# A helical minibinder against elongation factor P

How do you grip a surface that is oily in one place, positively charged in the next, and built largely from loops? This site on elongation factor P from unclassified Elusimicrobiota posed that problem. It mixed exposed hydrophobic side chains with lysines, an arginine and backbone groups available for hydrogen bonding.

The target sequence, possibly a single domain of the protein: MIDTSQFKNGLVFEDDGQIVQIISYQHHRKSQSAAVYRTTLRVLANNSVIERSYASGAKFREVPVTKREKIYSYDEGDKAVFMDNETYEQVFYPKSLLGPSSKFLTENMEVLGVYVDDKLTAIELPANVVLTVSSTVPGVKGDSVSNMVKPATLETGLEISVPLFVKEGDRIRVDTRNSQYVERVKD

The starting binder, 63 residues long: DEMKKKILLKINELQNKVFYAWLDFTEYVKENPGLDPKEVRAVYKILYESNKALNKLEDEVEQ

Nothing was measured at the bench; every structure and outcome here came from a structure prediction model.

The binder met the target with two helices. Helix 1 reached from the target's V149 and P163 to a strand carrying Y181 through R184. Helix 2 ran from the loop around the target's V145 and M148, past F165, to K167 and K186. Throughout, residues numbered above 63 belong to the target and the rest to the binder. In each round, a script applied one or more swaps to the incumbent, the best design so far.

## The basic patch and the surface around F165

Round 1 tried E58K, replacing a helix 2 glutamate that formed salt bridges with the target's R184 and K186. The variant was far inferior by the score, and the starting design stayed. The model could not place it on the target with confidence. Charge reversal was the likely cause, since lysine would have turned attraction to these basic residues into repulsion.

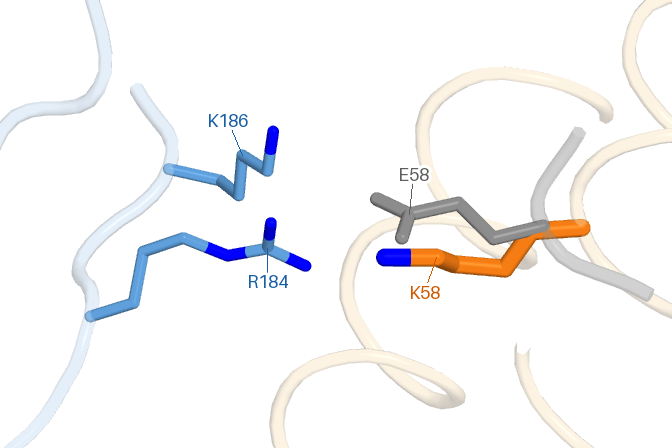
E58K beside the target's R184 and K186, overlaid on the earlier pose, with the old side chain gray, the new one orange and target residues blue. Each close-up shows one of several predicted models, with close polar atoms joined by dashes; the discussion ignores those that don't recur across predictions.

In round 2, N55W changed an asparagine that rested against the target's F165. By the score this was far inferior to the incumbent, and it was dropped. No reliable pose emerged, so there were no new contacts to inspect. Tryptophan's large, rigid ring system may simply not have fitted.

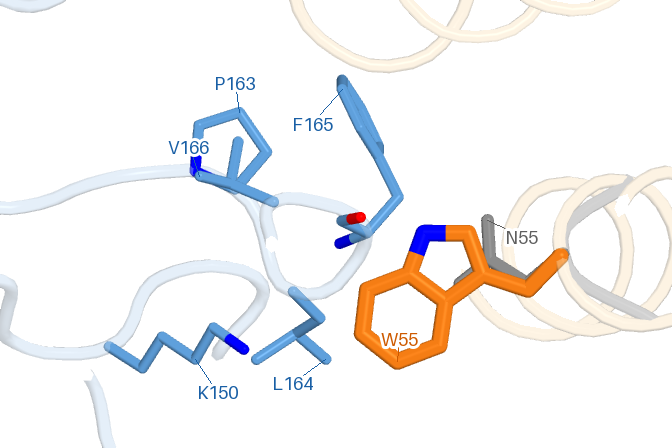
N55W overlaid on the earlier pose, near the target's P163, L164 and F165.

Round 3 made Q15L on helix 1, where glutamine lay against the target's F165 and hydrogen-bonded to R184. The variant proved superior by the score and became the incumbent. Leucine kept the F165 contact and gave up the hydrogen bond. Elsewhere, the binder's Y48 reached L164, and its E62 switched salt bridge partners from K167 to K186. A compact nonpolar neighbor for the phenyl ring was probably worth more than the lost polar contact.

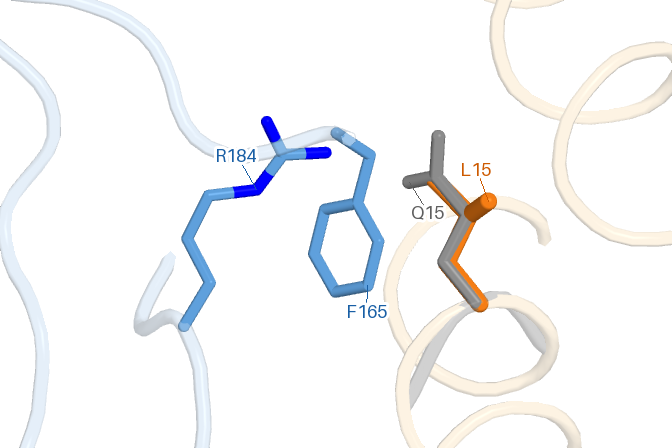
Q15L with the target's F165 and R184.

Round 4 combined K45R+L47I+K52M on helix 2. K45 only grazed the target's V145, L47 grazed M148, and K52 had no stable partner. The trio was superior by the score, and all three swaps were carried forward. R45 and I47 stayed as marginal as their predecessors, M52 brushed V140, and the binder's E58 lost its bridge to K186. These contacts did little to explain the gain, and no single swap could be credited.

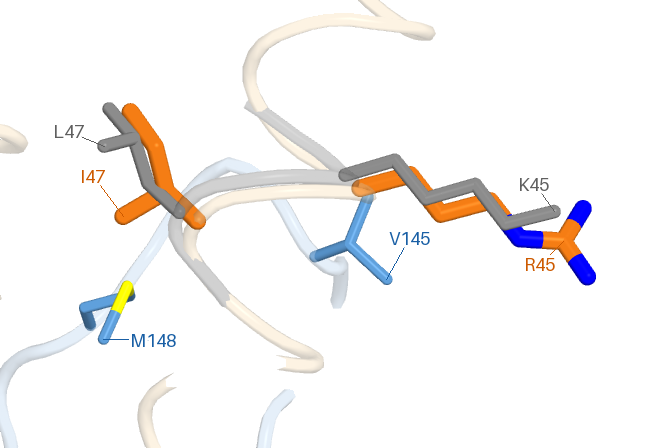
L47I and K45R with the target's V145 and M148.

Round 5 tested L15F on the leucine that lay against the target's F165. The score rated it inferior, so leucine stayed. Phenylalanine still touched F165, and the binder's E58 gained a bridge to K167, but Y48 came away from L164 and N55 from F165. The larger ring may have crowded helix 2 away from this patch.

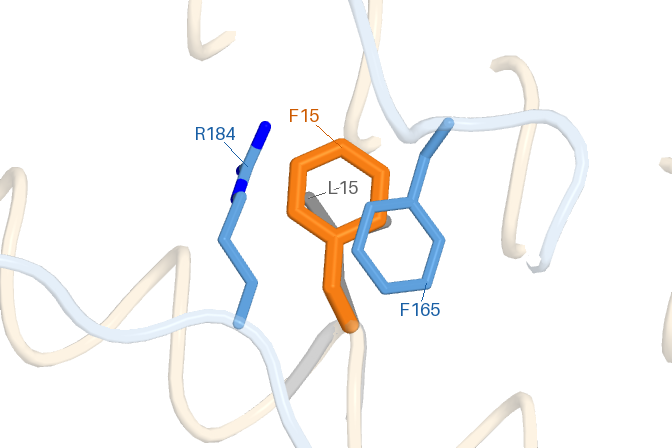
L15F with the target's F165 and R184.

## The loop from S146 to V149

Round 6 introduced W22I. The binder's tryptophan hydrogen-bonded to the backbone of the target's S146 and lay across N147, M148 and V149. Its replacement was far inferior by the score and was discarded. Isoleucine reached only M148. Neighboring contacts shifted too: the binder's Y44 moved from S146 to D143 and S144, T26 met V145, Y48 lost V145, and N51 lost M148. A small aliphatic group apparently could not hold the loop as the indole had.

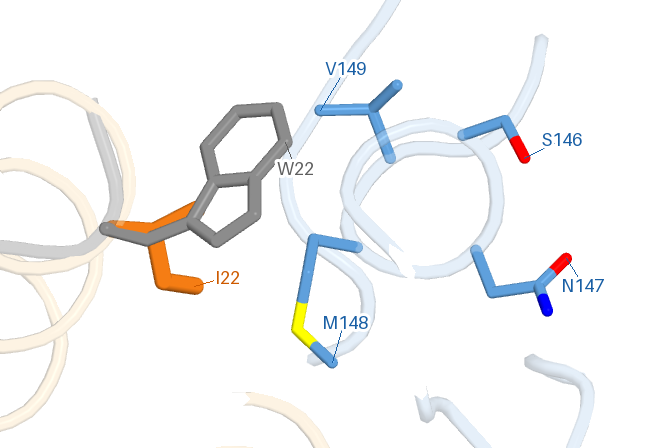
W22I with the target's S146, N147, M148 and V149.

Round 7 put W22Q in place of the same loop-spanning tryptophan. This variant was also far inferior by the score, leaving the incumbent in place. Glutamine touched only M148, and the binder's Y44, Y48 and N51 lost their contacts with S146, V145 and M148, respectively. Although glutamine can donate a hydrogen bond, it made none to S146. The indole probably mattered because it presented a donor on a broad, rigid surface.

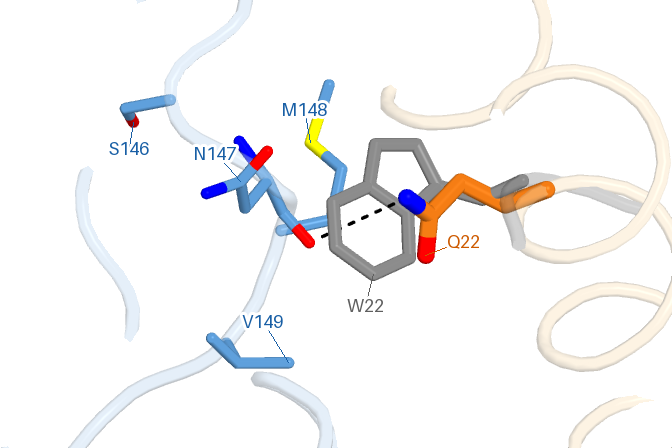
W22Q with the target's S146, N147, M148 and V149.

## Contacts spread across both helices

Round 8 applied L15Q+R45K+M52K, restoring three starting residues. L15 had been against the target's F165, while R45 and M52 skimmed V145 and V140. By the score, the result was far inferior and was not kept. Its pose was too uncertain to interpret. Of the adopted swaps only L47I remained, so that one evidently could not sustain the gains alone.

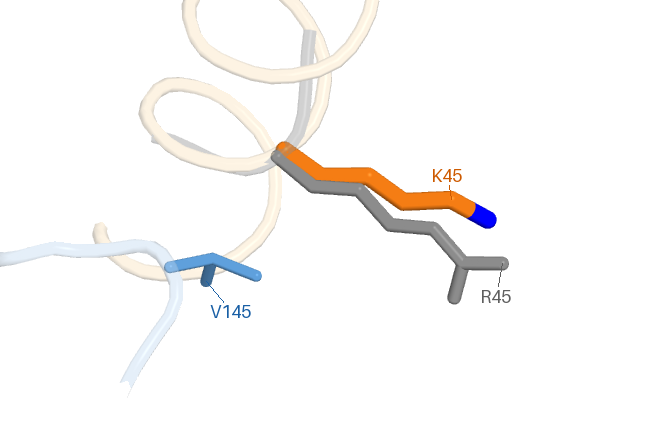
R45K overlaid on the earlier pose, beside the target's V145.

Round 9 brought R41A+E58D+E62D. R41 had only glancing contact with the target's V145, whereas E58 paired with R184 and E62 with K186. The combination came out far inferior by the score and was set aside. Again the model found no dependable placement. Aspartate keeps the charge but has less reach and is less favorable in a helix, either of which could have mattered, though R41A could not be ruled out.

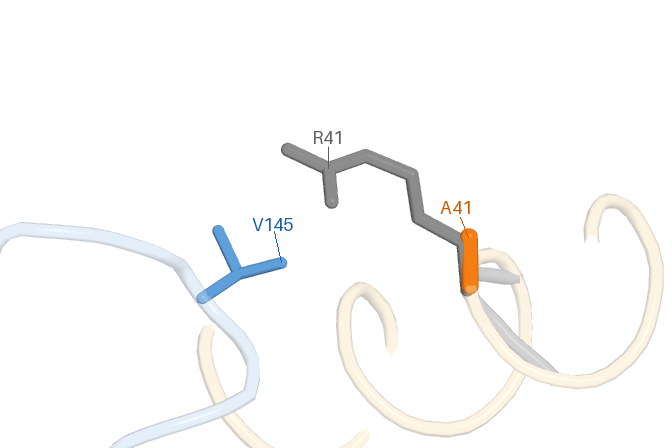
R41A overlaid on the earlier pose, beside the target's V145.

Round 10 joined L15T+Y20N+E58L. L15 contacted the target's F165, Y20 lay on V182 and hydrogen-bonded to its backbone, and E58 paired with R184. The score judged the variant far inferior, and the incumbent held. T15 still touched F165, but N20 had no lasting partner and L58 merely brushed R184 and K186. The binder's N12 also stopped packing against R184. New contacts from L8 to K186, N51 to F165 and N55 to R184 apparently did not compensate, though the loss could not be assigned to one swap.

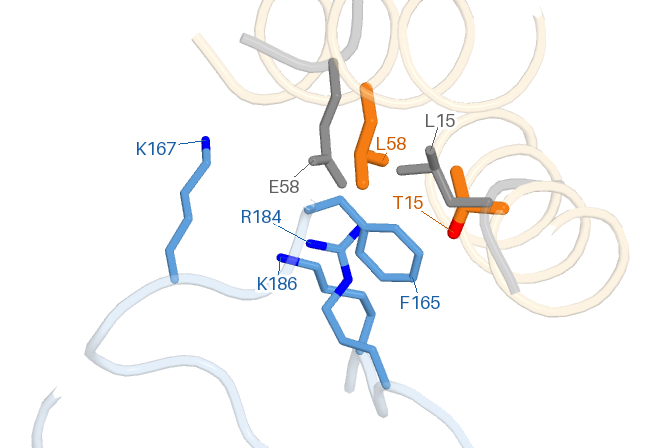
L15T and E58L with the target's F165, K167, R184 and K186.

## The hydrophobic stretch from M148 to F165

Round 11 tried N51L, at an asparagine that sat against the target's M148. The two designs were about level by the score, so asparagine remained. Leucine kept M148 and also reached F165. The chemistry looked suitable, and the contacts did not reveal why the added packing brought no benefit.

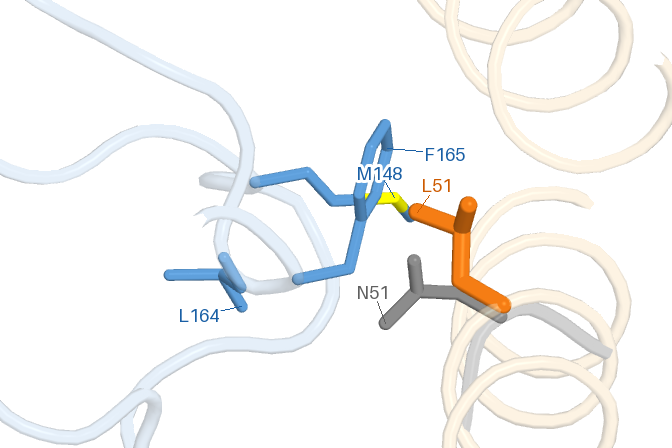
N51L with the target's M148, L164 and F165.

In round 12, F19Y added a hydroxyl to the ring nestled among the target's V149, P163 and Y181. The score was essentially unchanged, and the swap was not adopted. Tyrosine retained P163 and Y181 but lost V149. The shared aromatic ring presumably did most of the work.

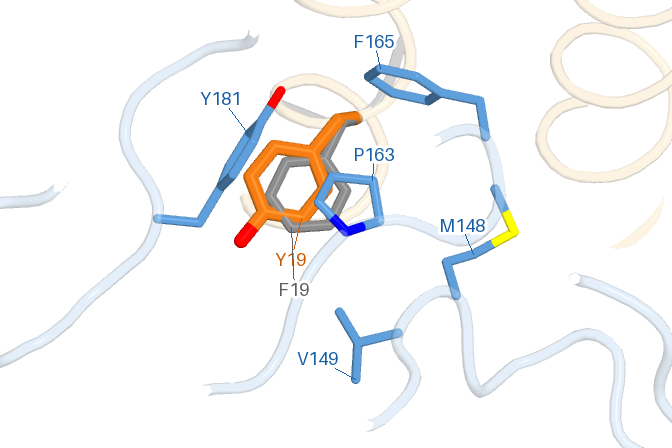
F19Y with the target's V149, P163 and Y181.

Round 13 made W22L, at the tryptophan that bonded to the target's S146 backbone and covered N147 through V149. Leucine was far inferior by the score, so tryptophan stayed. L22 contacted only M148, the binder's N51 lost that residue, and its R45 came close to the like-charged K141. Isoleucine, glutamine and leucine had now all given up the same contacts, which suggested a need for the indole's size and hydrogen bond donor.

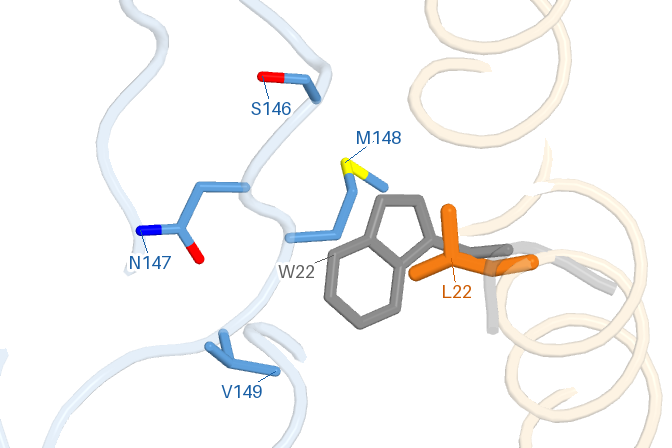
W22L with the target's S146, N147, M148 and V149.

Round 14 tested N55M, changing the asparagine beside the target's F165. By the score, methionine was superior, and this design took over as the incumbent. M55 kept F165 and extended to G139 and L164, while the binder's Y48 gained a hydrogen bond to the K141 backbone. A slender, flexible side chain could probably follow a surface that tryptophan could not, although round 2 had used an earlier background.

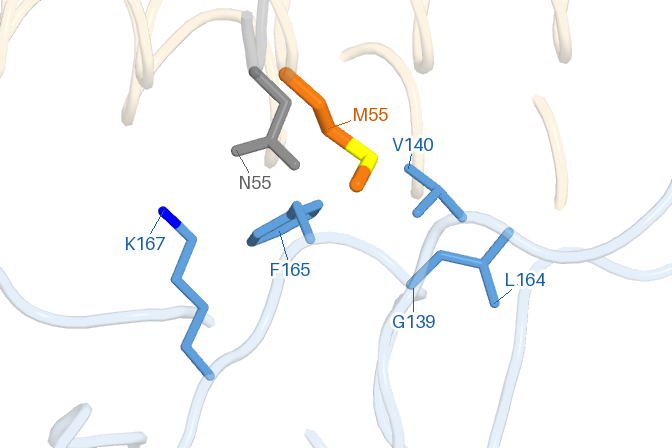
N55M with the target's G139, L164 and F165.

## Around K186, K141 and R184

Round 15 placed L9E on helix 1, where leucine leaned on the target's K186. The variant roughly tied the incumbent by the score and was not carried forward. E9 only grazed K186, and it was the binder's E58 that gained a salt bridge to that lysine. Lost packing and added attraction may have canceled, or this peripheral position may have mattered little.

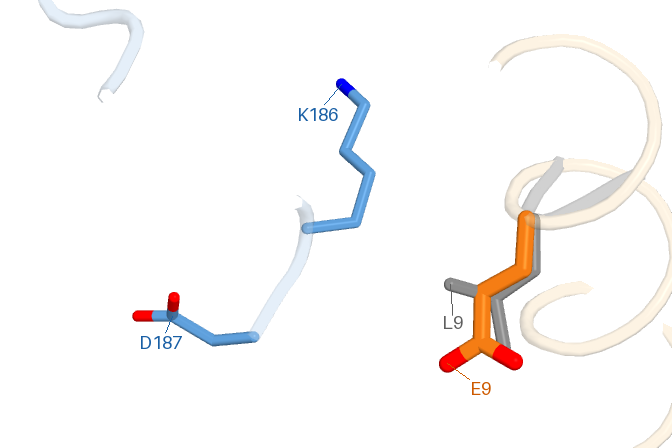
L9E with the target's K186 and D187.

Round 16 combined L9F+L15W+R45M. L9 had rested on the target's K186 and L15 on F165, with R45 just reaching V145. Together the swaps were far inferior by the score, and none was kept. F9 barely met K186, M45 settled against V145, and W15 spread over P163, F165, V166 and R184. The binder's Y48, N51 and M52 all gained contact with F165, but I47 lost M148, M55 lost L164, and Y48 lost its bond to K141. Bulk at position 15 may have displaced helix 2, as suspected for L15F, though the other swaps could have contributed.

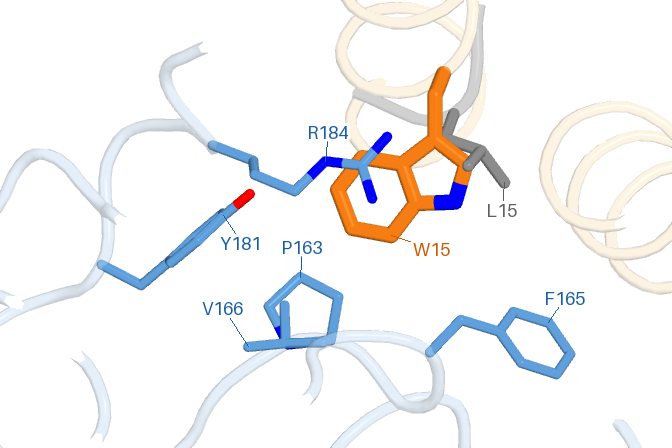
L15W with the target's P163, F165, V166 and R184.

Round 17 made Y48N, removing a tyrosine that hydrogen-bonded to the target's K141 backbone and lay against V145 and M148. The score showed little difference, and the incumbent was retained. Asparagine held only V145, while the binder's M52 picked up K141. That contact may have offset the loss, or the tyrosine contributed less than its contacts suggested.

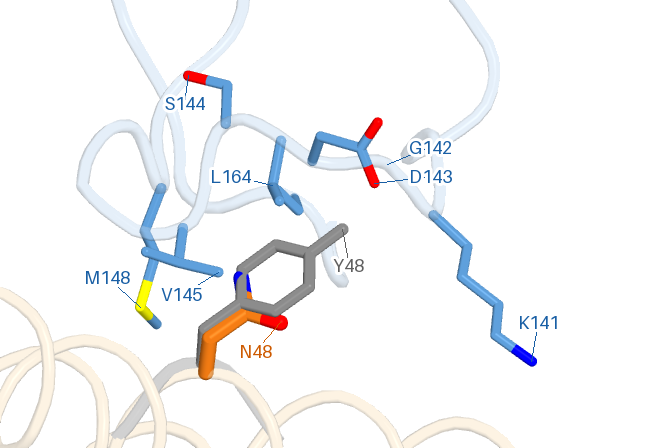
Y48N with the target's K141, V145 and M148.

Round 18 tried E58V on the glutamate paired with the target's R184. The variant was far inferior by the score and was rejected. Valine found no consistent partner, and the binder's N12 lost its hydrogen bond to the R184 backbone along with its packing against R184 and K186. The salt bridge had probably helped seat helix 1 as well. Valine's poor helix-forming tendency may have added to the cost.

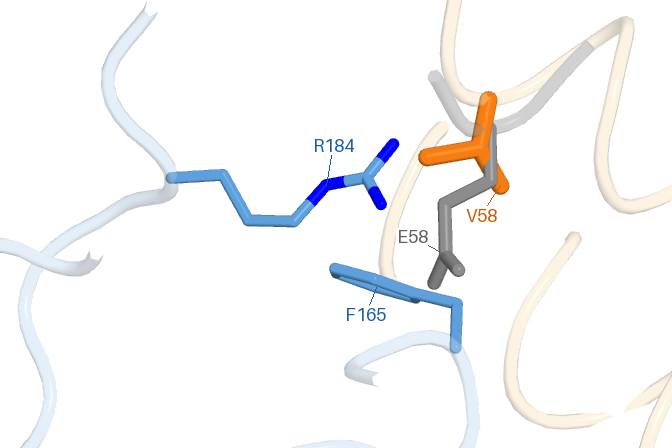
E58V with the target's F165 and R184, the old binder overlaid on the new pose.

## What this target wants from a binder

The best design overall was the round 14 incumbent, carrying Q15L+K45R+L47I+K52M+N55M. It was far superior to the start by the score, and its interface was predicted with confidence.

Its sequence: DEMKKKILLKINELLNKVFYAWLDFTEYVKENPGLDPKEVRAVYRIIYESNMALMKLEDEVEQ

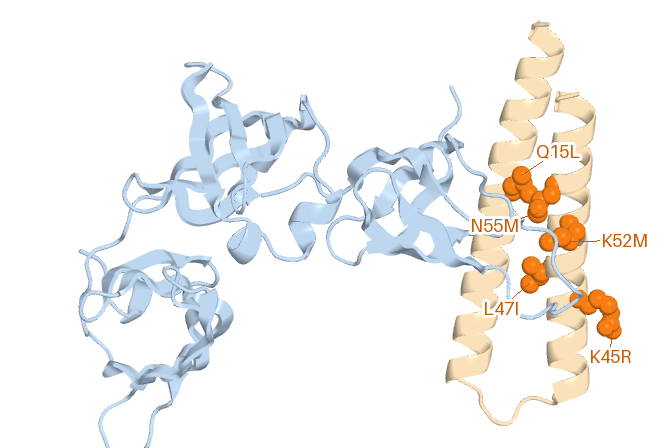
The whole final complex, with the target pale blue, the binder pale orange and side chains that differ from the start as orange spheres.

The predictions favored tryptophan at binder position 22, covering the target's N147 through V149 and bonding to the S146 backbone. They also favored glutamate at 58, facing R184. Every variant that replaced either residue was far inferior, although aspartate and leucine at 58 appeared only in combinations.

Around the target's F165, the model preferred medium-sized nonpolar side chains: leucine at binder position 15 and methionine at 55. Phenylalanine and tyrosine served about equally at 19, against P163 and Y181. The binder's N12, N16 and Y20 supplied hydrogen bonds along the Y181 to R184 strand, and D59 and E62 paired with K167, but none of these was tested alone. R45, I47 and M52 helped as a group, while positions 9, 48 and 51 each tolerated the single swap tested there in isolation.

For predicted binding, the things to avoid were shrinking W22, removing or reversing the charge at 58, and crowding the target's F165 with bulky aromatic rings at 15 or 55.